Student: The target is an XVIPCD domain-containing protein from Xanthomonadaceae, possibly just one domain of it. The site mixes greasy side chains with polar ones, spread over strands and loops. How can a helical minibinder cover the former without stranding the latter?

The target sequence is: MPGREHPLFEQAMRGLDKLGPEAGGYRNDDEKERIAGALALSAQESTPPLKEIHDVVASKVNGNLFAVWTNPGNNMDMMHTNVDKAQAVNQPLPDSLARLDVAAQNNAQQQDQDQQQAQNRNASAARMA

The starting binder, 63 residues long, is: SELRRRIQEIIRRFSPGMQASIRRVLAKSGKSPEDVLNMLEFILTRGSDRPASDLEKILKSFQ

This is the structural model for those sequences.
């Protein structure tokens, strides 16, 4: 299935493997993949987006899972996003992966526009000389 | 108001010093009540296996 190779999805799957089925809220591989898709999508849609998922943890307070990015230069500096386990296990994987792909395309398009504006600025400055 | 009540219940689970720090961050943050709940849930979750001094540093990363 396209989108299974997305780094955030693979990282969420790895985090759920470490967490285990009881804490992770999945009973089989299909449910695990649905939860991983929901986590990856939530990470991509965050403001700002998580570029990587380093850990998946179960909330001590409620039925949420957290996807966590930790700054490698400062382990007190973290970003997180959450999903509700019951909602995540019922979120269809194809929907999550399709939305994840759209977000990746939008980010790439924005970067191209930023580079083009920088190139136009440099060209204008060169002509002033 | 239900989210605000749940927020106050979570805040009470922290030390008094952390409660003061949390209220200070929330006064400036502009976060929605749901986002505040999620942040506090996360800090409680990560703080269960960390020293109390780490919790304040982690909290400041969300300013």
């Amino acid at each position: 299935m396209p989108g299974r190779e997305h780094p955030l999805f693979e990282q969420a799957m790895r985090g759920l493997d470490k967490l285990g089925p009881e804490a992770g809220g999945y009973r089989n591989d299909d449910e695990k993949e649905r939860i991983a898709g929901a986590l990856a999508l939530s990470a991509q849609e965050s403001t700002p987006p998580l570029k990587e998922i380093h850990d998946v943890v179960a909330s001590k307070v409620n039925g949420n899972l957290f996807a966590v990015w930790t700054n490698p230069g400062n382990n007190m500096d973290m970003m997180h996003t959450n999903v509700d386990k019951a909602q995540a296990v019922n979120q269809p994987l194809p929907d999550s992966l399709a939305r994840l792909d759209v977000a990746a395309q939008n980010n790439a398009q924005q970067q191209d526009q930023d580079q083009q504006q920088a190139q136009n600025r440099n060209a204008s400055a060169a002509r002033m000389a | 108001s239900e989210l605000r009540r749940r927020i106050q219940e979570i805040i009470r689970r922290f030390s008094p010093g952390m409660q003061a720090s949390i209220r200070r961050v929330l006064a400036k943050s502009g976060k929605s009540p749901e986002d505040v709940l999620n942040m506090l849930e996360f800090i409680l979750t990560r703080g269960s296996d960390r020293p109390a001094s780490d919790l304040e540093k982690i909290l400041k990363s969300f300013q």

Tutor: Burying nonpolar surface helps, but polar groups that lose their water need new partners. Here the binder's third helix lies against strand residues such as the target's F66, V68 and H80, while its fourth helix meets the loop around M76. All structures and outcomes here are computed, and none has been checked by experiment.

Student: The first trial makes three substitutions in the binder's third helix: N38G, M39L and L44R. What happens?

Tutor: Predicted binding is much weaker. Originally N38 hydrogen-bonds to the target's N82, while M39 and L44 only graze its H80 and V61. The variant has no reliable placement. Glycine removes a polar side chain and can loosen a helix, and arginine brings charge near a valine, but these effects cannot be separated. The starting sequence remains the working design.

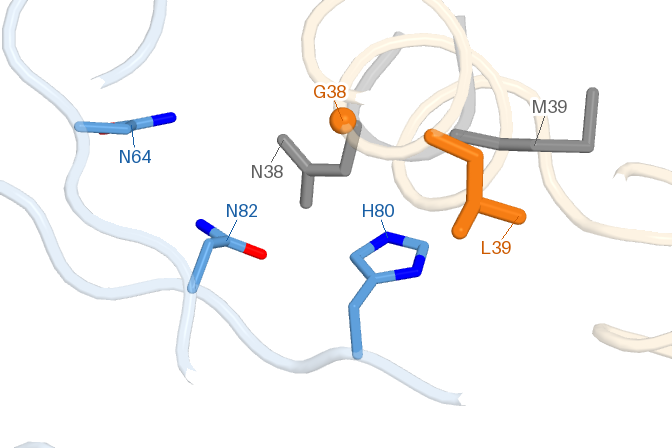
N38G and M39L, laid onto the earlier pose near the target's N64, H80 and N82, with old side chains gray, new ones orange and target residues blue. Each close-up shows one of several predicted models, with close polar atoms joined by dashes; the discussion ignores those that don't recur across predictions.

Student: What about N38D, together with S61N in the fourth helix?

Tutor: Predicted binding is about the same. D38 hydrogen-bonds to the target's H80 as well as N82. Where S61 only brushed the target, N61 bonds to the backbone of M76 and rests against D77. The binder's T45 also gains contact with the target's F66. These additions bring no clear advantage, so the pair is not kept.

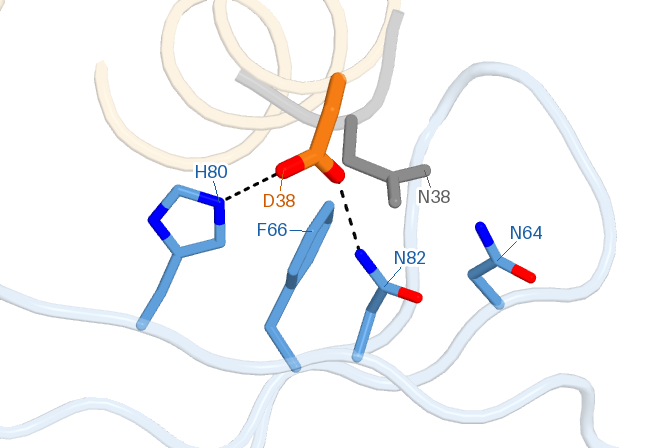
N38D with the target's N64, F66, H80 and N82.

Student: And R50L, in the loop between those helices?

Tutor: That is a predicted loss. R50 only skims the target's N75, M76 and M78, yet with leucine the binder's position becomes uncertain. Such light contacts explain little, though a long, polar side chain may suit this loop better. Arginine stays.

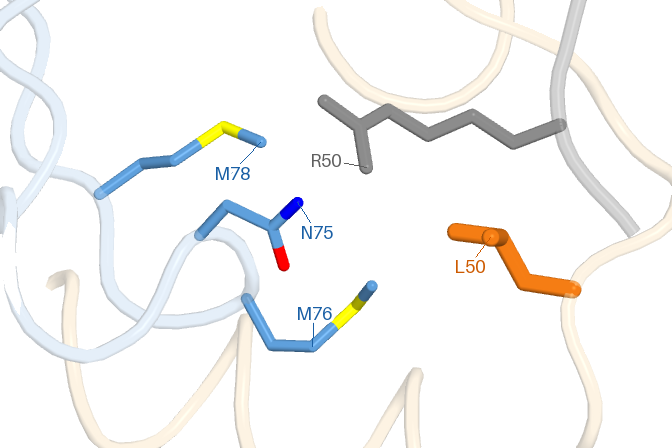
R50L, laid onto the earlier pose, near the target's N75, M76 and M78.

Student: How does E41M fare, in the third helix?

Tutor: It is expected to be a weaker binder. E41 lies against the target's V61 and hydrogen-bonds to N62 and N64, whereas the methionine variant finds no dependable pose. Methionine could cover a valine, but it probably cannot replace the carboxylate as a partner for those asparagines. We keep glutamate.

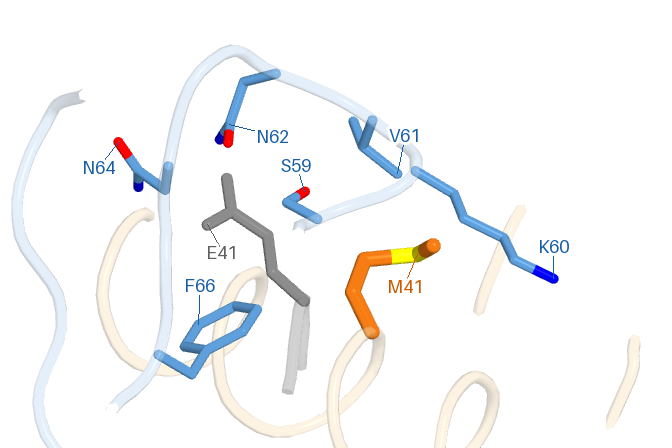
E41M with the target's S59, K60, V61, N62, N64 and F66.

Student: Suppose S61N is paired with K31L, in a binder loop?

Tutor: The predicted loss is large. K31 has no lasting contact with the target, and S61 only fleeting ones with M76, D77 and M78. The variant cannot be placed with confidence, and the contacts don't say why. S61N was tolerated earlier, which casts suspicion on K31L without isolating it. Both are dropped.

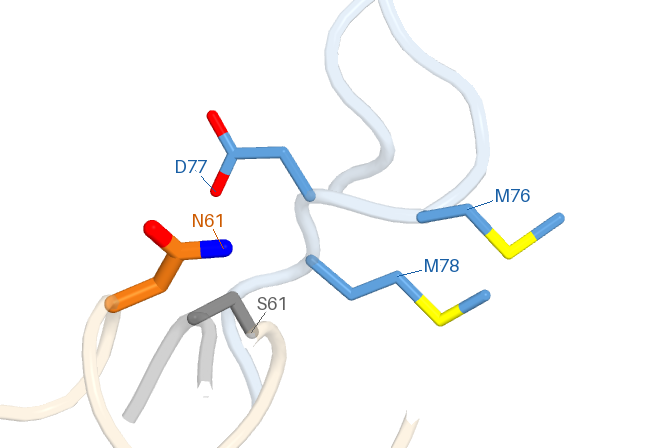
S61N, laid onto the earlier pose, near the target's M76, D77 and M78.

Student: What does D54H do in the fourth helix?

Tutor: Predicted binding is weaker. D54 sits against the target's M76, and with histidine no convincing arrangement emerges. The ring may fit poorly, or the start of this helix may benefit from a negative charge, as helix beginnings often do. The working design is unchanged.

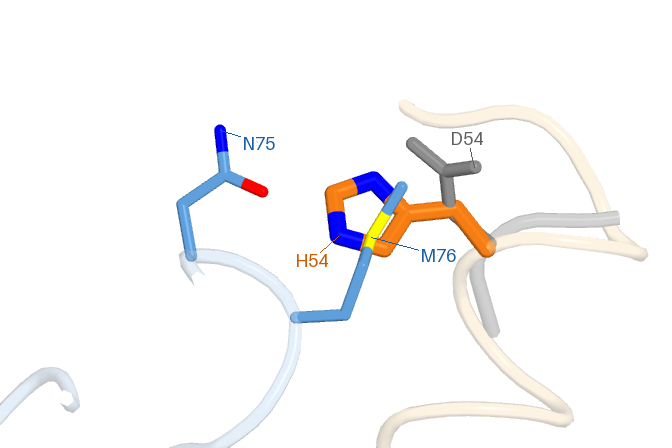
D54H beside the target's N75 and M76.

Student: Back in the third helix, what about L44Y?

Tutor: This gives a predicted gain. Leucine hardly reached the target's V61, but tyrosine lies against both K60 and V61. Its broad ring plausibly covers the valine and the hydrocarbon part of the lysine, while its hydroxyl can tolerate water. The binder's S61 also picks up a hydrogen bond to the backbone of the target's M76. L44Y enters the working design.

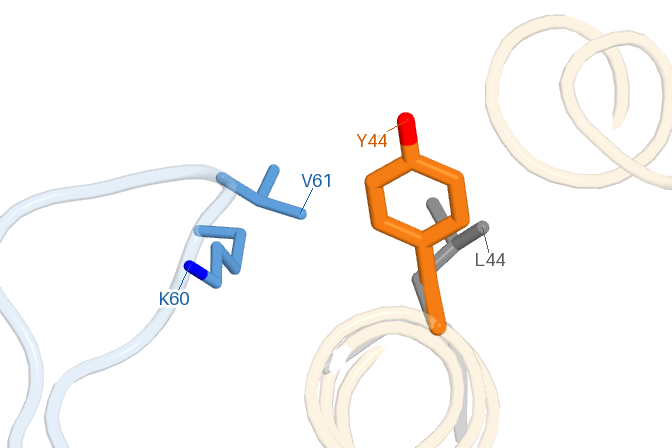
L44Y with the target's K60 and V61.

Student: Now take K60G and S61N, both in the binder's fourth helix.

Tutor: Predicted binding is essentially unchanged. Binder position 60 makes no steady contact as either lysine or glycine. N61 keeps the serine's bond to the backbone of the target's M76 and adds contact with D77, without an evident net benefit. Neither substitution is carried forward.

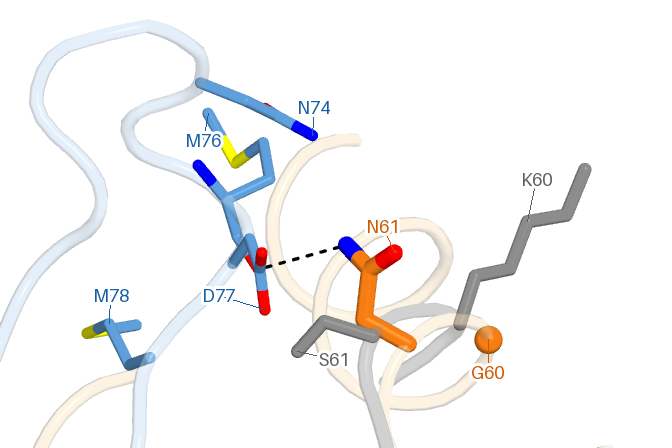
K60G and S61N, with the target's N74, M76, D77 and M78.

Student: What happens with F42Y, R50V and D54I together?

Tutor: The variant is expected to be a far weaker binder, and its pose is unresolved. Beforehand, F42 in the third helix nestles among the target's F66, V68, M78 and H80, where an added hydroxyl might be buried without a partner. However, R50 near the target's N75 and D54 against its M76 are also replaced, and changing either has already caused a predicted loss. No single substitution can be blamed, and none is kept.

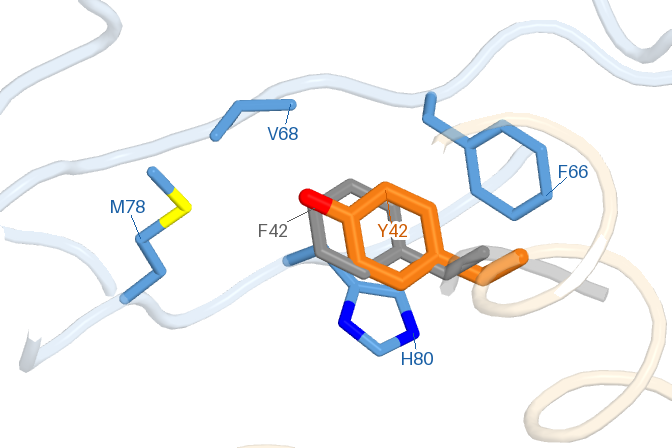
F42Y among the target's F66, V68, M78 and H80.

Student: And R46M, in the third helix?

Tutor: Predicted binding is stronger. R46 forms a salt bridge with the target's D55, which methionine gives up to settle against V57 and M78. An exposed salt bridge competes with water, so covering nonpolar surface with a flexible, greasy side chain is probably worth more here. The working design now carries Y44 and M46.

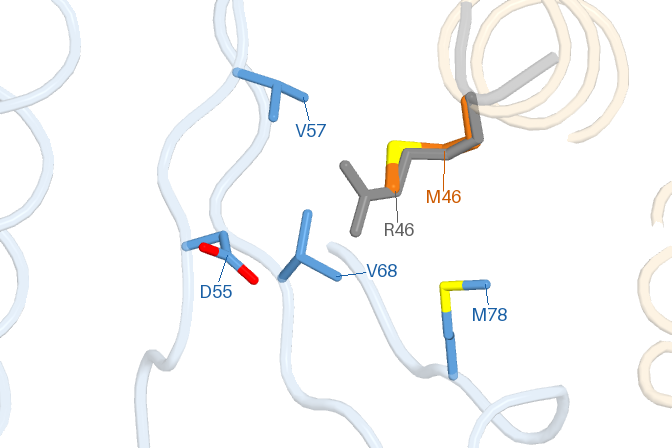
R46M with the target's D55, V57, V68 and M78.

Student: Next door, what does T45S do?

Tutor: It brings a predicted loss. T45 touches the target's S59 and F66 and hydrogen-bonds to the backbone of K60. Serine keeps the bond and the S59 contact but loses F66, suggesting that threonine's methyl group fills useful space. Contacts from the binder's E41 to the target's N64, and from its S48 to the target's K60, also disappear. Threonine stays.

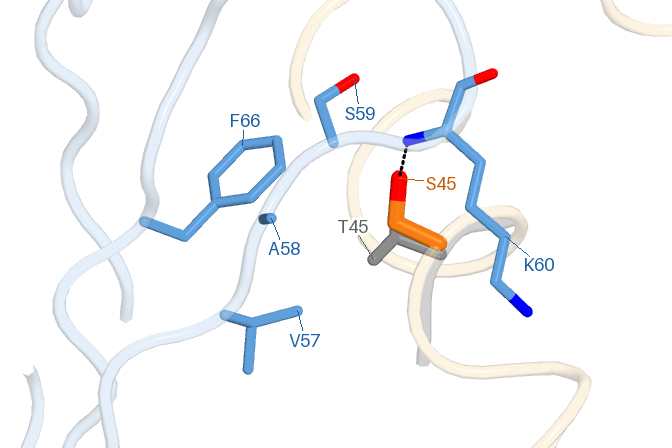
T45S with the target's V57, A58, S59, K60 and F66.

Student: And T45Q at the same position?

Tutor: Predicted binding is far weaker. Threonine's fit against the target's S59, K60 and F66 gives way to no trustworthy pose. Glutamine can form hydrogen bonds, but it is probably too long for this space. Taken with serine, that suggests a snug site wanting both a short reach and a methyl group, so T45 remains.

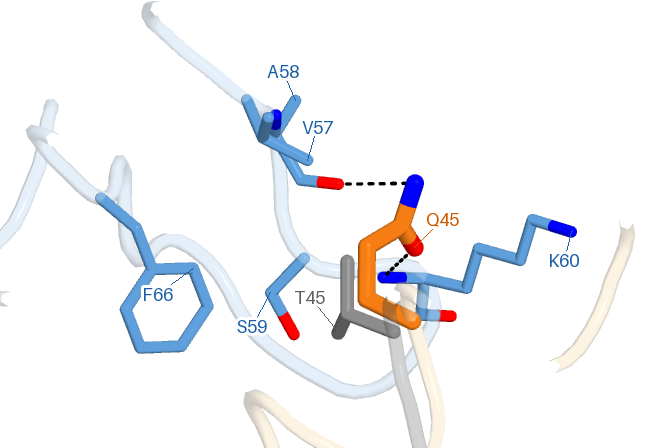
T45Q with the target's V57, A58, S59, K60 and F66.

Student: How about S61G in the binder's fourth helix?

Tutor: We expect a weaker binder. By now S61 bonds to the backbone of the target's M76 and touches D77, while glycine holds no steady contact. Losing that small polar anchor is a likely cause, and glycine may also fray the helix end. It is not adopted.

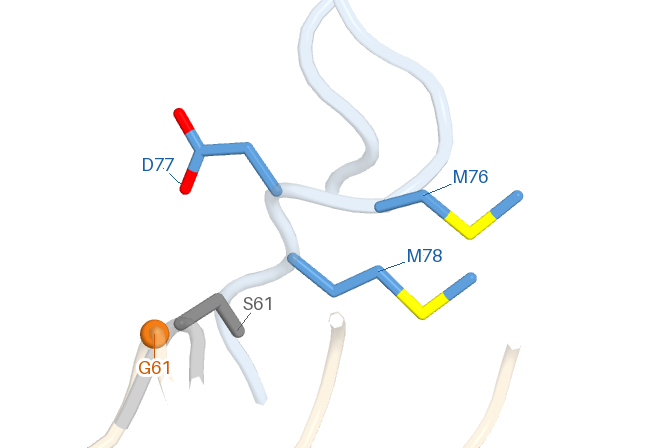
S61G near the target's M76, D77 and M78.

Student: What if S61N comes with D49L, at the end of the third helix?

Tutor: The predicted gain is large. D49 only grazed the target's K60, whereas L49 lies against V57, plausibly extending the nonpolar cover begun by M46. N61 retains the backbone bond and D77 contact and also presses against M76. The binder's R50 gains a hydrogen bond to the backbone of the target's N75, although the E41 packing against N64 and an S48 bond to the target's K60 are lost. Neither substitution appears alone, so the credit belongs to the pair, and both join the working design.

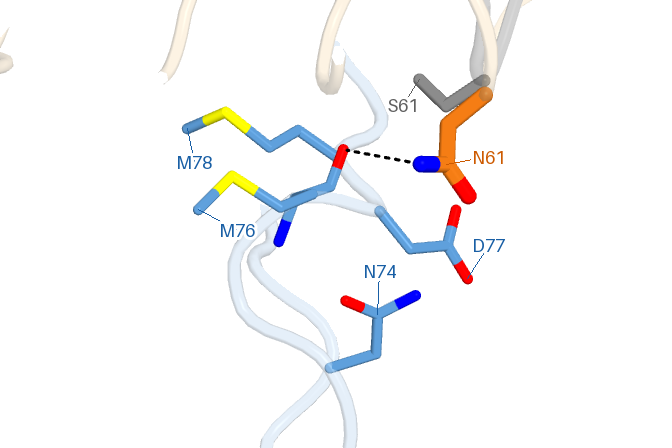
S61N with the target's N74, M76, D77 and M78.

Student: What comes of S29T in a binder loop, with L37Y and N38D in the third helix?

Tutor: The result is expected to be a stronger binder. Position 29 has no steady target contact before or after. Y37 comes just within reach of the target's V61 and N62, which leucine did not. Position 38 now only brushes the target's F66, H80 and N82, whether it is asparagine or aspartate. Such small changes don't explain the outcome, but all three substitutions are kept.

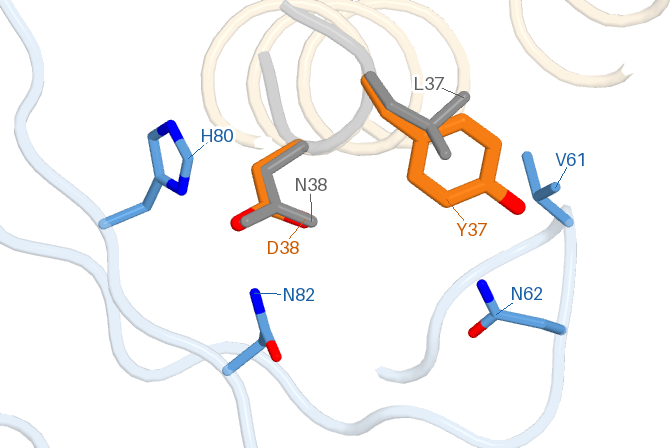
L37Y and N38D with the target's V61, N62, H80 and N82.

Student: And R4E and R12A in the first helix, combined with R50K?

Tutor: Predicted binding is much weaker. Positions 4 and 12 have no stable target contact in either form. K50 leans on the target's M78 in place of arginine's bond to the N75 backbone, and the binder's L49 loses touch with the target's V57. Positive charge alone may be insufficient at position 50, but the other substitutions could also affect the fold or overall charge. None is retained.

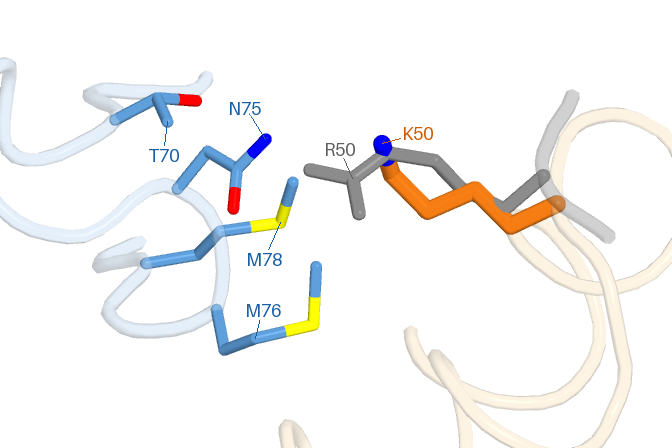
R50K with the target's T70, N75, M76 and M78.

Student: Which design comes out best overall?

Tutor: The one carrying S29T, L37Y, N38D, L44Y, R46M, D49L and S61N. Its interface is modelled with confidence, and its predicted binding is far stronger than at the start.

Its sequence is: SELRRRIQEIIRRFSPGMQASIRRVLAKTGKSPEDVYDMLEFIYTMGSLRPASDLEKILKNFQ

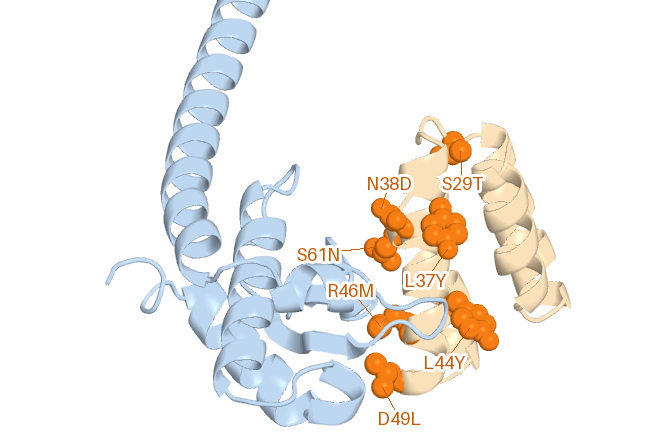
The final complex, with the target pale blue, the binder pale orange and side chains that differ from the start as orange spheres.

Student: So what does this target want from a binder?

Tutor: The predictions favor a nonpolar center with well-placed polar groups around it. In the third helix, F42 sits among the target's F66, V68, M78 and H80, while M46 and L49 cover V57, and the aromatic Y44 lies over K60 and V61. The carboxylate of E41 bonds to the target's S59, N62 and N64, and the compact T45 both touches F66 and bonds to the K60 backbone.

On the other side, the binder's R50 reaches the backbone of the target's N75. From the fourth helix, D54, K57 and I58 surround the target's M76, F62 meets H80, and position 61 suits a small polar side chain beside M76 and D77.

The predictions argue against trading E41 or R50 for a greasy residue, shrinking or lengthening T45, putting histidine at 54, or leaving only glycine at 61. They favor adding hydrophobic surface where it meets the target's own, while preserving the polar partners of its loops.